# Tuning an antibody Fv against a tetratricopeptide repeat protein

The surface covered by this antibody fragment belonged to a tetratricopeptide repeat protein from Bacillota. At its centre lay a short loop running through glycine, serine, proline and lysine, flanked by helices that offered more lysines and a few exposed hydrophobic side chains.

The target sequence, possibly one domain of the protein: MATLQSPINEKFESLVSESNEQFNNGNHEDSISLLEEAWNLIPDPKGIYCEESYHLVKDVIATCLIINDLKKAKLWADKIFLTGFDRIDSGDKEFISGKVAFELGDLETAKEFFSIANRKSEGRCFGSPKNIKYLKFFKS

The starting design: VH: QVQLVQSGAEVKKPGASVKVSCKAFGYTLTDEYIHWVRQAPGQGLEWVGWILFDLDERNYAQKFQGRVTMTRDTSISTAYMELSRLRSDDTAVYYCARQSVFEPFFSIWGQGTMVTVSS VL: DIQMTQSPSSVSASVGDRVTIACRASESILFYFNWYQQRPGKAPQLLIYAANNLASGVPSRFSGSGSGTDFTLTINSLQPEDFATYYCQQVDDSPFTFGGGTKLEIK

The predicted pose of the binder on its target:
Amino acid sequence: MATLQSPINEKFESLVSESNEQFNNGNHEDSISLLEEAWNLIPDPKGIYCEESYHLVKDVIATCLIINDLKKAKLWADKIFLTGFDRIDSGDKEFISGKVAFELGDLETAKEFFSIANRKSEGRCFGSPKNIKYLKFFKS
Amino acid sequence: QVQLVQSGAEVKKPGASVKVSCKAFGYTLTDEYIHWVRQAPGQGLEWVGWILFDLDERNYAQKFQGRVTMTRDTSISTAYMELSRLRSDDTAVYYCARQSVFEPFFSIWGQGTMVTVSS
Amino acid sequence: DIQMTQSPSSVSASVGDRVTIACRASESILFYFNWYQQRPGKAPQLLIYAANNLASGVPSRFSGSGSGTDFTLTINSLQPEDFATYYCQQVDDSPFTFGGGTKLEIK
Repeated sequence: MATLQSPINEKFESLVSESNEQFNNGNHEDSISLLEEAWNLIPDPKGIYCEESYHLVKDVIATCLIINDLKKAKLWADKIFLTGFDRIDSGDKEFISGKVAFELGDLETAKEFFSIANRKSEGRCFGSPKNIKYLKFFKS
Repeated sequence: QVQLVQSGAEVKKPGASVKVSCKAFGYTLTDEYIHWVRQAPGQGLEWVGWILFDLDERNYAQKFQGRVTMTRDTSISTAYMELSRLRSDDTAVYYCARQSVFEPFFSIWGQGTMVTVSS
Repeated sequence: DIQMTQSPSSVSASVGDRVTIACRASESILFYFNWYQQRPGKAPQLLIYAANNLASGVPSRFSGSGSGTDFTLTINSLQPEDFATYYCQQVDDSPFTFGGGTKLEIK
């Protein structure tokens, strides 16, 4: 587990801060672009930078799903398993991958990922009301 | 006018159980969550769990898993929270709160039910 | 669990002052973030949802900002009725944790 060092760390934080500002202003595509630039600042292998890598990919995917950019959502869903994460047995990566598969219409893959996420999280992955459609699908 | 009305205050001994009700007025609970939140005297808010009314699904904070049971009676638009094996640190005001599937927030809160656990 | 760290725990201010309350999430929650106001002896009431949207009936002197991990509630021109405790809450992932609260006392 490693931490970004100066001066990369300052540039990375600046991009994330600008991305958050653009998101709050409704400029979702600009927000995503700033996060993509920040991703490129993380040295390889990116997974050893646990906080920076995982949360960035999660936010890119979430924003892509908001604007229905499914091609980009899929591209970034493929990256999520390259990232670090402190809660390695939480099922969070699988749940995110399931959501993207569902939105792409790949329902078989979505159910497989949701099954893994449900098992790892003991049901907690569906706990947010924002995910009601995925819960209804999983239980159908 | 939409509101949630909770059952009255309870005084319990350690080891007992308590069941608090939360009845909706002014609408029929459908695709909605009833959340339970508690507040110990002088302390902050603590989320206990939710019940999703139509699907009869529930989600509990890990701290309460095994001691809390959330149920509902759709015929009278009422949600229930039962907490078992009560301890003195379960003394709190217990609130129910509504979240519709269209809103990312707890829009309507019950008035609260004081549960006192004393030896 | 996503931890919500709220600061300060209390603030004392005069009518007309500008007050700022901060809340920090332990991981990014985008905009899945709310502020509640709780008056003594009452249930909490929604104040701001989705980080920066005023709930119905909330005066324009209240505003919210932030996204990701760092969020702020601002009260411009503090009024006597603003004496209350304020709680932040994340609604990104279960359990839906609250901040520890900020008690606002009017001088």

Residues are numbered sequentially along each chain, not by an antibody scheme, and binder residues are marked VH or VL. In the starting model, both chains met the target loop from Gly127 to Lys130. VH also reached the target's Ile132, Lys136 and Lys139, while VL extended over its Phe23, His55, Lys58 and Ile66.

Each candidate carried one change to the reference, the best design up to that point. Nothing was measured: every structure and every effect on binding was computed from a model's assessment of the interface.

## 1. VH phenylalanine 106 to methionine

VH Phe106, in CDR-H3, had no consistent contact with the target. Replacing it with methionine brought a large predicted gain, and the candidate became the reference. Methionine made no consistent contact either, so the contacts did not explain the result. A flexible side chain may have helped the neighbouring loops settle.

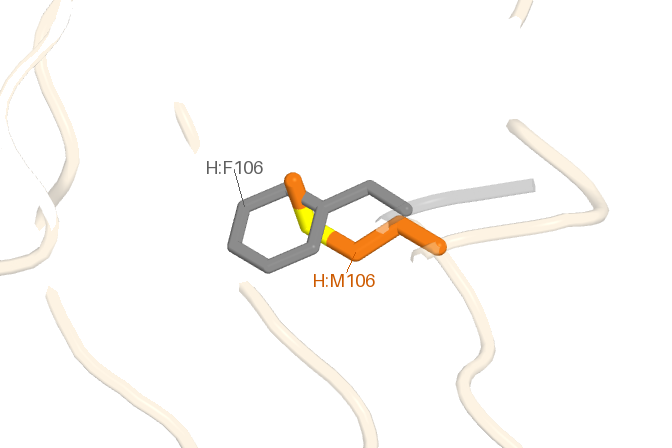
VH phenylalanine 106 (gray) to methionine (orange), with no target residue (blue in other close-ups) near enough to draw. Dashes in these pictures mark polar contacts in a single prediction; the discussion ignores those that don't recur across predictions.

## 2. VL glutamate 27 to aspartate

In CDR-L1, VL Glu27 rested against target His55. Aspartate, with the same charge and one carbon fewer, came out far behind in the prediction and was dropped. It still touched His55, leaving no lost contact to blame. Its shorter reach may have placed the charge less favourably.

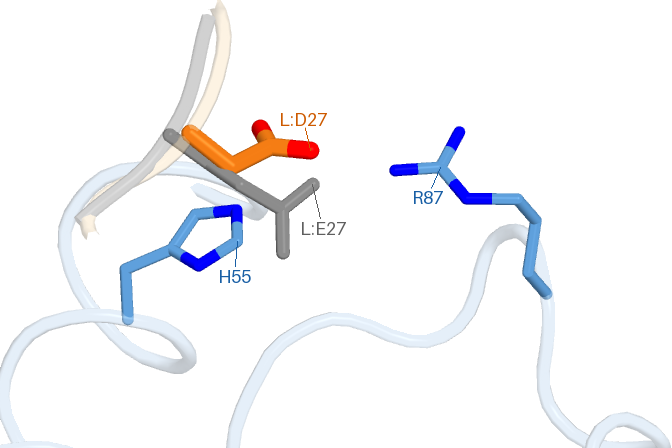
VL glutamate 27 to aspartate, with target His55 and Arg87.

## 3. VL tyrosine 32 to leucine

This candidate put leucine in place of VL Tyr32, a CDR-L1 residue lying against target Lys130. Predicted affinity decreased sharply, and tyrosine stayed. The model could not place the variant with confidence. An aromatic ring offers a flat face to lysine's long side chain, which a branched leucine probably could not reproduce.

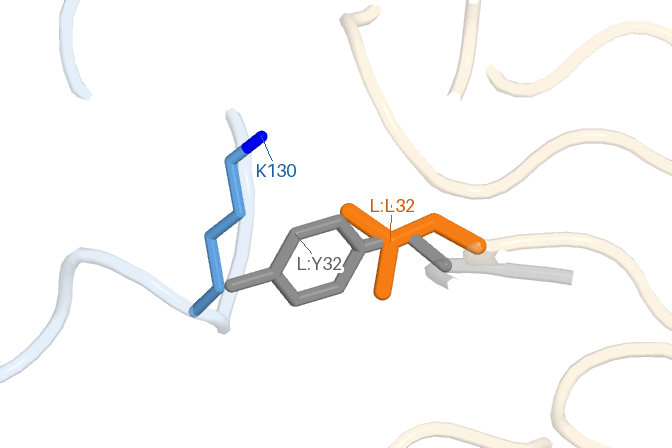
VL tyrosine 32 to leucine, beside target Lys130.

## 4. VH glutamate 57 to threonine

VH Glu57, in CDR-H2, leaned on target Lys139 and formed a salt bridge with it. With threonine there, the modelled interface deteriorated severely, so the reference stood. No reliable binding geometry emerged. Being short and neutral, threonine presumably lacked both the reach and the charge to engage the lysine.

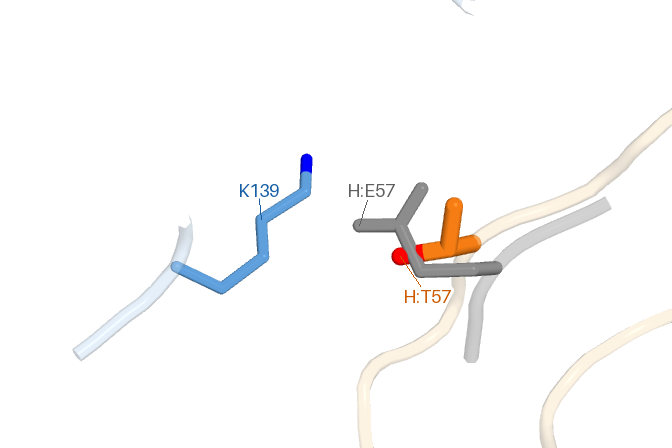
VH glutamate 57 to threonine, beside target Lys139.

## 5. VH asparagine 59 to tryptophan

Further along CDR-H2, VH Asn59 touched target Gly127. Changing it to tryptophan produced a large predicted loss, and asparagine was retained.

Tryptophan still touched Gly127, and it also lay against target Arg124 and hydrogen-bonded to its backbone. Elsewhere, VL Ser67 and Ser94 gained hydrogen bonds, but VL Val91 lost its backbone hydrogen bond to target Ser128, and VL Phe96 lost contact with Gly127. The bulky ring may have shifted the fit around the target loop at a cost that outweighed the new contacts.

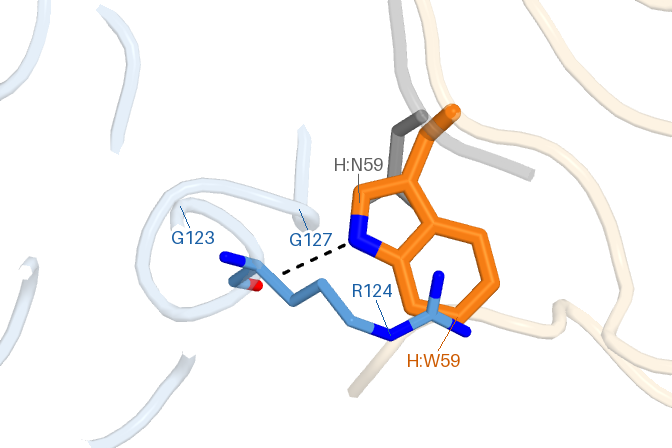
VH asparagine 59 to tryptophan, with target Gly123, Arg124 and Gly127.

## 6. VH tryptophan 50 to methionine

VH Trp50, also in CDR-H2, covered target Gly127 and hydrogen-bonded to its backbone. The methionine candidate fell well behind in the prediction and was set aside. Its position on the target was uncertain. Glycine leaves the backbone accessible to a flat ring, and methionine probably suffered from having neither that shape nor tryptophan's hydrogen-bond donor.

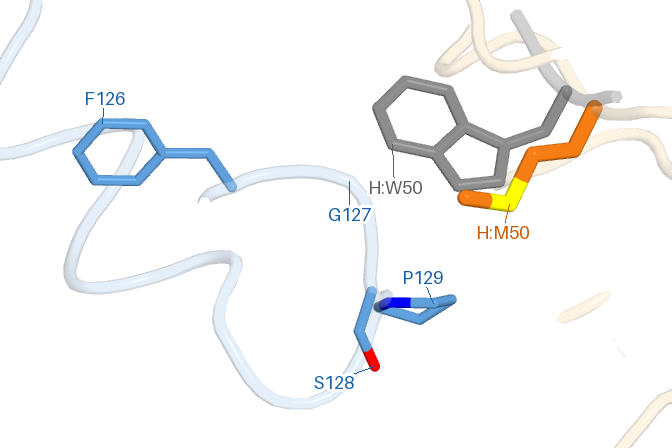
VH tryptophan 50 to methionine, with the target loop from Phe126 to Pro129.

## 7. VL leucine 30 to asparagine

Asparagine replaced VL Leu30, which sat in CDR-L1 against target Phe23. The predicted loss was large, and leucine remained. The model offered no dependable arrangement of the complex. The residues are similar in size, which suggested that a polar amide was a poor partner for the phenyl ring.

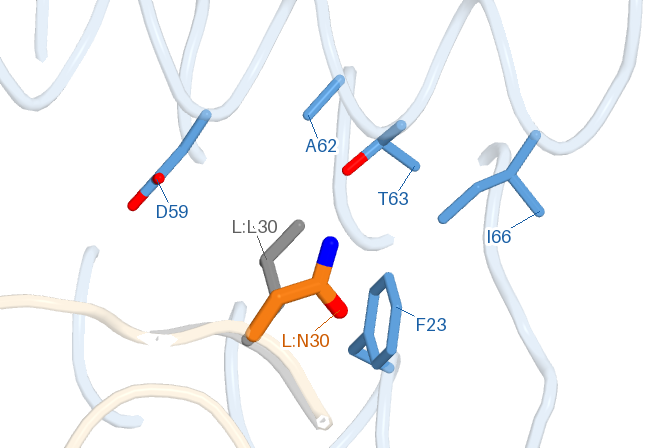
VL leucine 30 to asparagine, overlaid on the earlier design's pose, with target Phe23, Asp59, Ala62, Thr63 and Ile66.

## 8. VH tryptophan 50 to leucine

This change exchanged VH Trp50, with its packing and hydrogen bond to target Gly127, for leucine. Predicted affinity decreased steeply, leaving the reference as it was. As with methionine, the binder could not be confidently placed. Hydrophobicity alone was apparently no substitute for the indole ring.

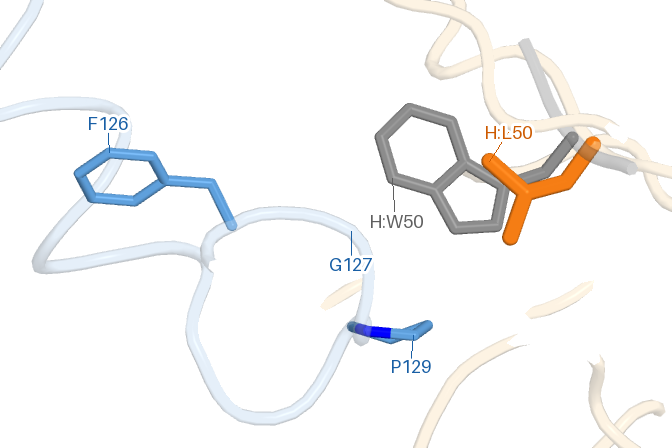
VH tryptophan 50 to leucine, with target Phe126, Gly127 and Pro129.

## 9. VL aspartate 92 to glutamine

From CDR-L3, VL Asp92 formed salt bridges with target Lys58 and Lys130, while its backbone hydrogen-bonded to Lys130. The modelled interface deteriorated greatly with glutamine, and the change was discarded. The resulting complex was too uncertain to read. Glutamine can form hydrogen bonds, but a site between lysines likely called for a negative charge.

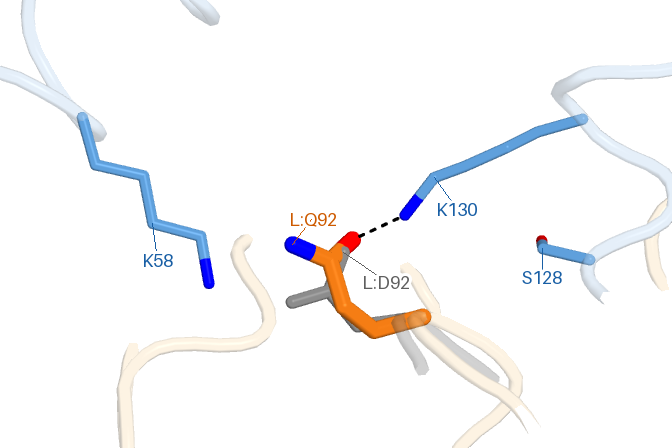
VL aspartate 92 to glutamine, with target Lys58, Ser128 and Lys130.

## 10. VH valine 101 to glutamate

VH Val101, in CDR-H3, made a hydrophobic contact with target Ile132. With glutamate in its place, predicted affinity increased, and this candidate became the reference.

VH Glu101 gave up Ile132 for a salt bridge with target Lys136, while VH Asp31 lost its own bridge to that lysine. Contact with target Leu135 also passed from VH Leu55 to VH Glu57. Lys136 had thus changed partners, and the glutamate may have been better placed to pair with it.

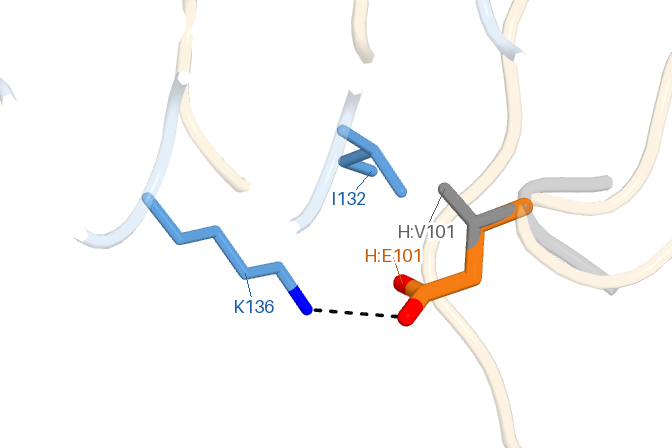
VH valine 101 to glutamate, with target Ile132 and Lys136.

## 11. VH aspartate 54 to glutamate

VH Asp54, in CDR-H2, made no lasting contact with the target. Lengthening it to glutamate left predicted affinity essentially unchanged, and the reference was kept. Glutamate found no partner either, and VH Glu57 lost its contact with target Leu135. The position seemed indifferent to the length of its acid.

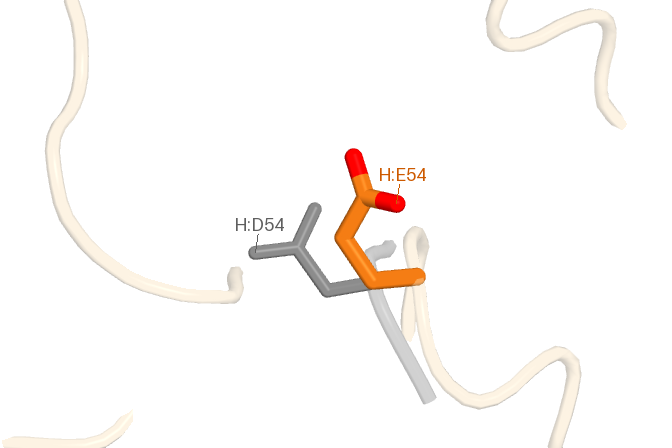
VH aspartate 54 to glutamate, with no target residue close enough to show.

## 12. VL aspartate 92 to tyrosine

Here tyrosine replaced VL Asp92, the partner of target Lys58 and Lys130. The candidate came out far behind in the prediction and went no further. The model did not settle on a trustworthy placement. Like glutamine, tyrosine removed the charge, which was the likely shared cause.

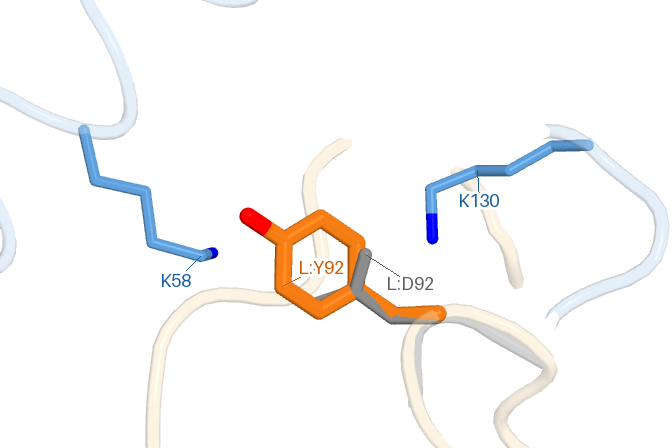
VL aspartate 92 to tyrosine, overlaid on the earlier design's pose, with target Lys58 and Lys130.

## 13. VL phenylalanine 31 to asparagine

VL Phe31, in CDR-L1, spanned target Phe23 and Ile66. Changing it to asparagine gave a predicted loss, so phenylalanine stayed. Asparagine still met Phe23 but no longer reached Ile66. Reduced coverage of this hydrophobic patch may have been the cost in this design.

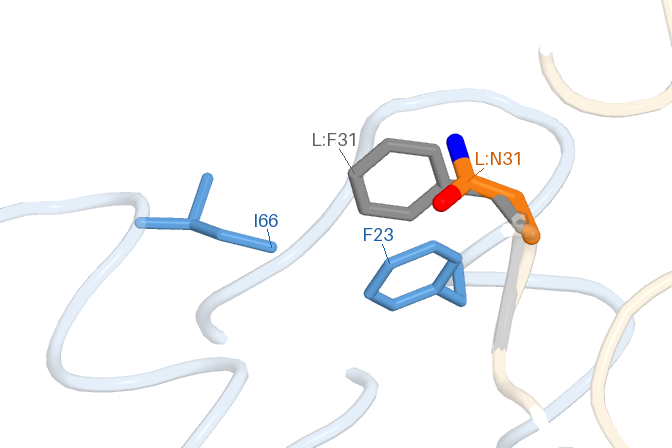
VL phenylalanine 31 to asparagine, with target Phe23 and Ile66.

## 14. VL phenylalanine 96 to leucine

In CDR-L3, VL Phe96 lay across target Gly127, Ser128 and Pro129. The modelled interface improved with leucine, and the change was carried into a new reference.

Leucine kept the contacts with Ser128 and Pro129, while VL Ser94 took over against Gly127. VH Asn59 gained a hydrogen bond to the backbone of target Gly123, and VH Glu57 lost touch with target Leu135. The smaller side chain may have let the target loop sit more comfortably between VH and VL.

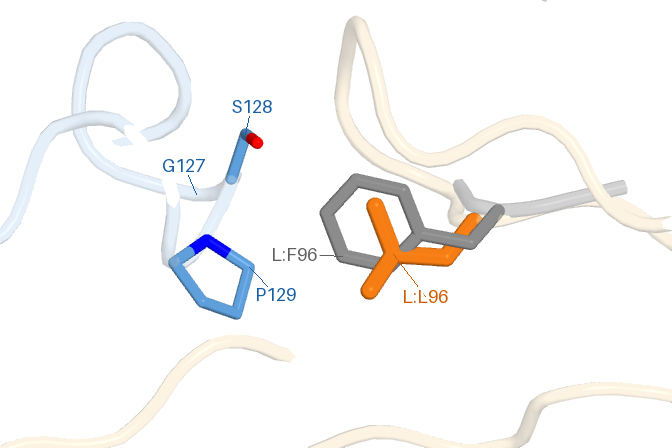
VL phenylalanine 96 to leucine, with target Gly127, Ser128 and Pro129.

## 15. VL phenylalanine 31 to asparagine, alongside VL Leu96

VL Phe31 still touched target Phe23 and Ile66 when asparagine was tried in the updated reference. The candidate finished about level in the prediction and was not adopted.

Asparagine again touched only Phe23. In the framework, VL Gly66 lost its backbone hydrogen bond to target Asn24, and VL Ser67 lost contact with Phe23. These losses did not explain the milder outcome, but the comparison with candidate 13 suggested that the ring's value depended on the rest of the design.

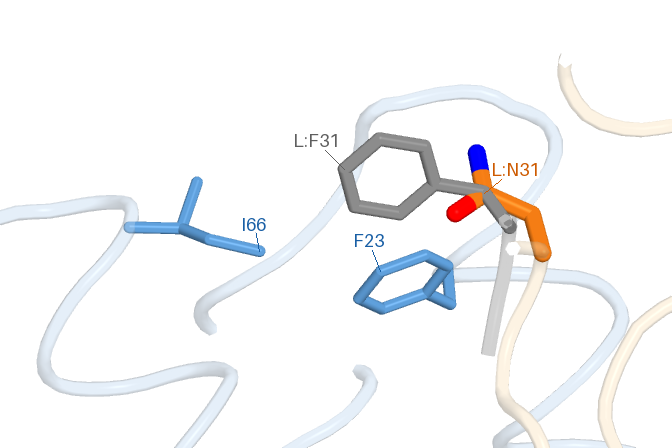
VL phenylalanine 31 to asparagine, beside target Phe23 and Ile66.

## 16. VL aspartate 92 to tyrosine, alongside VL Leu96

Tyrosine was also retried at VL Asp92, which still bridged target Lys58 and Lys130. Predicted affinity decreased sharply, and aspartate was kept.

This time the contacts could be read. Tyrosine lay against Lys130 and made backbone hydrogen bonds to target Ser128 and Lys130, but the position's salt bridges were gone. VL Glu27 picked up a bridge to Lys58, while VL Ser28 lost its hydrogen bond to that lysine, and VH Tyr33 and Leu52 lost contact with target Ile132. The new interactions apparently could not replace a well-placed charge.

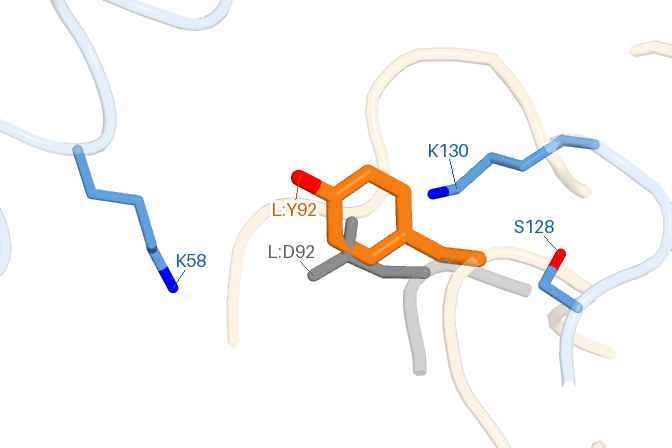
VL aspartate 92 to tyrosine, with target Lys58, Ser128 and Lys130.

## The resulting design

The best design was candidate 14, which combined VH phenylalanine 106 to methionine, VH valine 101 to glutamate and VL phenylalanine 96 to leucine. It came out far ahead of the start in the prediction, with a confidently modelled interface.

Its sequence: VH: QVQLVQSGAEVKKPGASVKVSCKAFGYTLTDEYIHWVRQAPGQGLEWVGWILFDLDERNYAQKFQGRVTMTRDTSISTAYMELSRLRSDDTAVYYCARQSEFEPFMSIWGQGTMVTVSS VL: DIQMTQSPSSVSASVGDRVTIACRASESILFYFNWYQQRPGKAPQLLIYAANNLASGVPSRFSGSGSGTDFTLTINSLQPEDFATYYCQQVDDSPLTFGGGTKLEIK

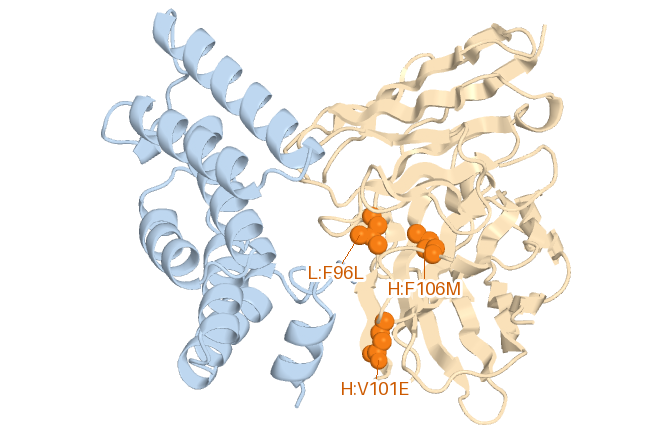
The whole final complex, with the target in pale blue, the binder in pale orange and the side chains that differ from the start as orange spheres.

## What this target wants from a binder

The predictions favoured acidic side chains facing the target's lysines: VL Asp92 between Lys58 and Lys130, VH Glu57 at Lys139 and VH Glu101 at Lys136. Around the target's central loop, they preferred the aromatic VH Trp50 against Gly127 and VL Tyr32 against Lys130, but leucine over phenylalanine at VL position 96. At target Phe23 they favoured the hydrophobic VL Leu30, with a less consistent preference for VL Phe31. They also strongly preferred methionine to phenylalanine at VH position 106, away from direct contact.

By the same predictions, the changes to avoid were neutralising VL Asp92 or VH Glu57, trading VH Trp50 or VL Tyr32 for a non-aromatic side chain, making VL Leu30 polar, shortening VL Glu27 and putting a bulky ring at VH position 59.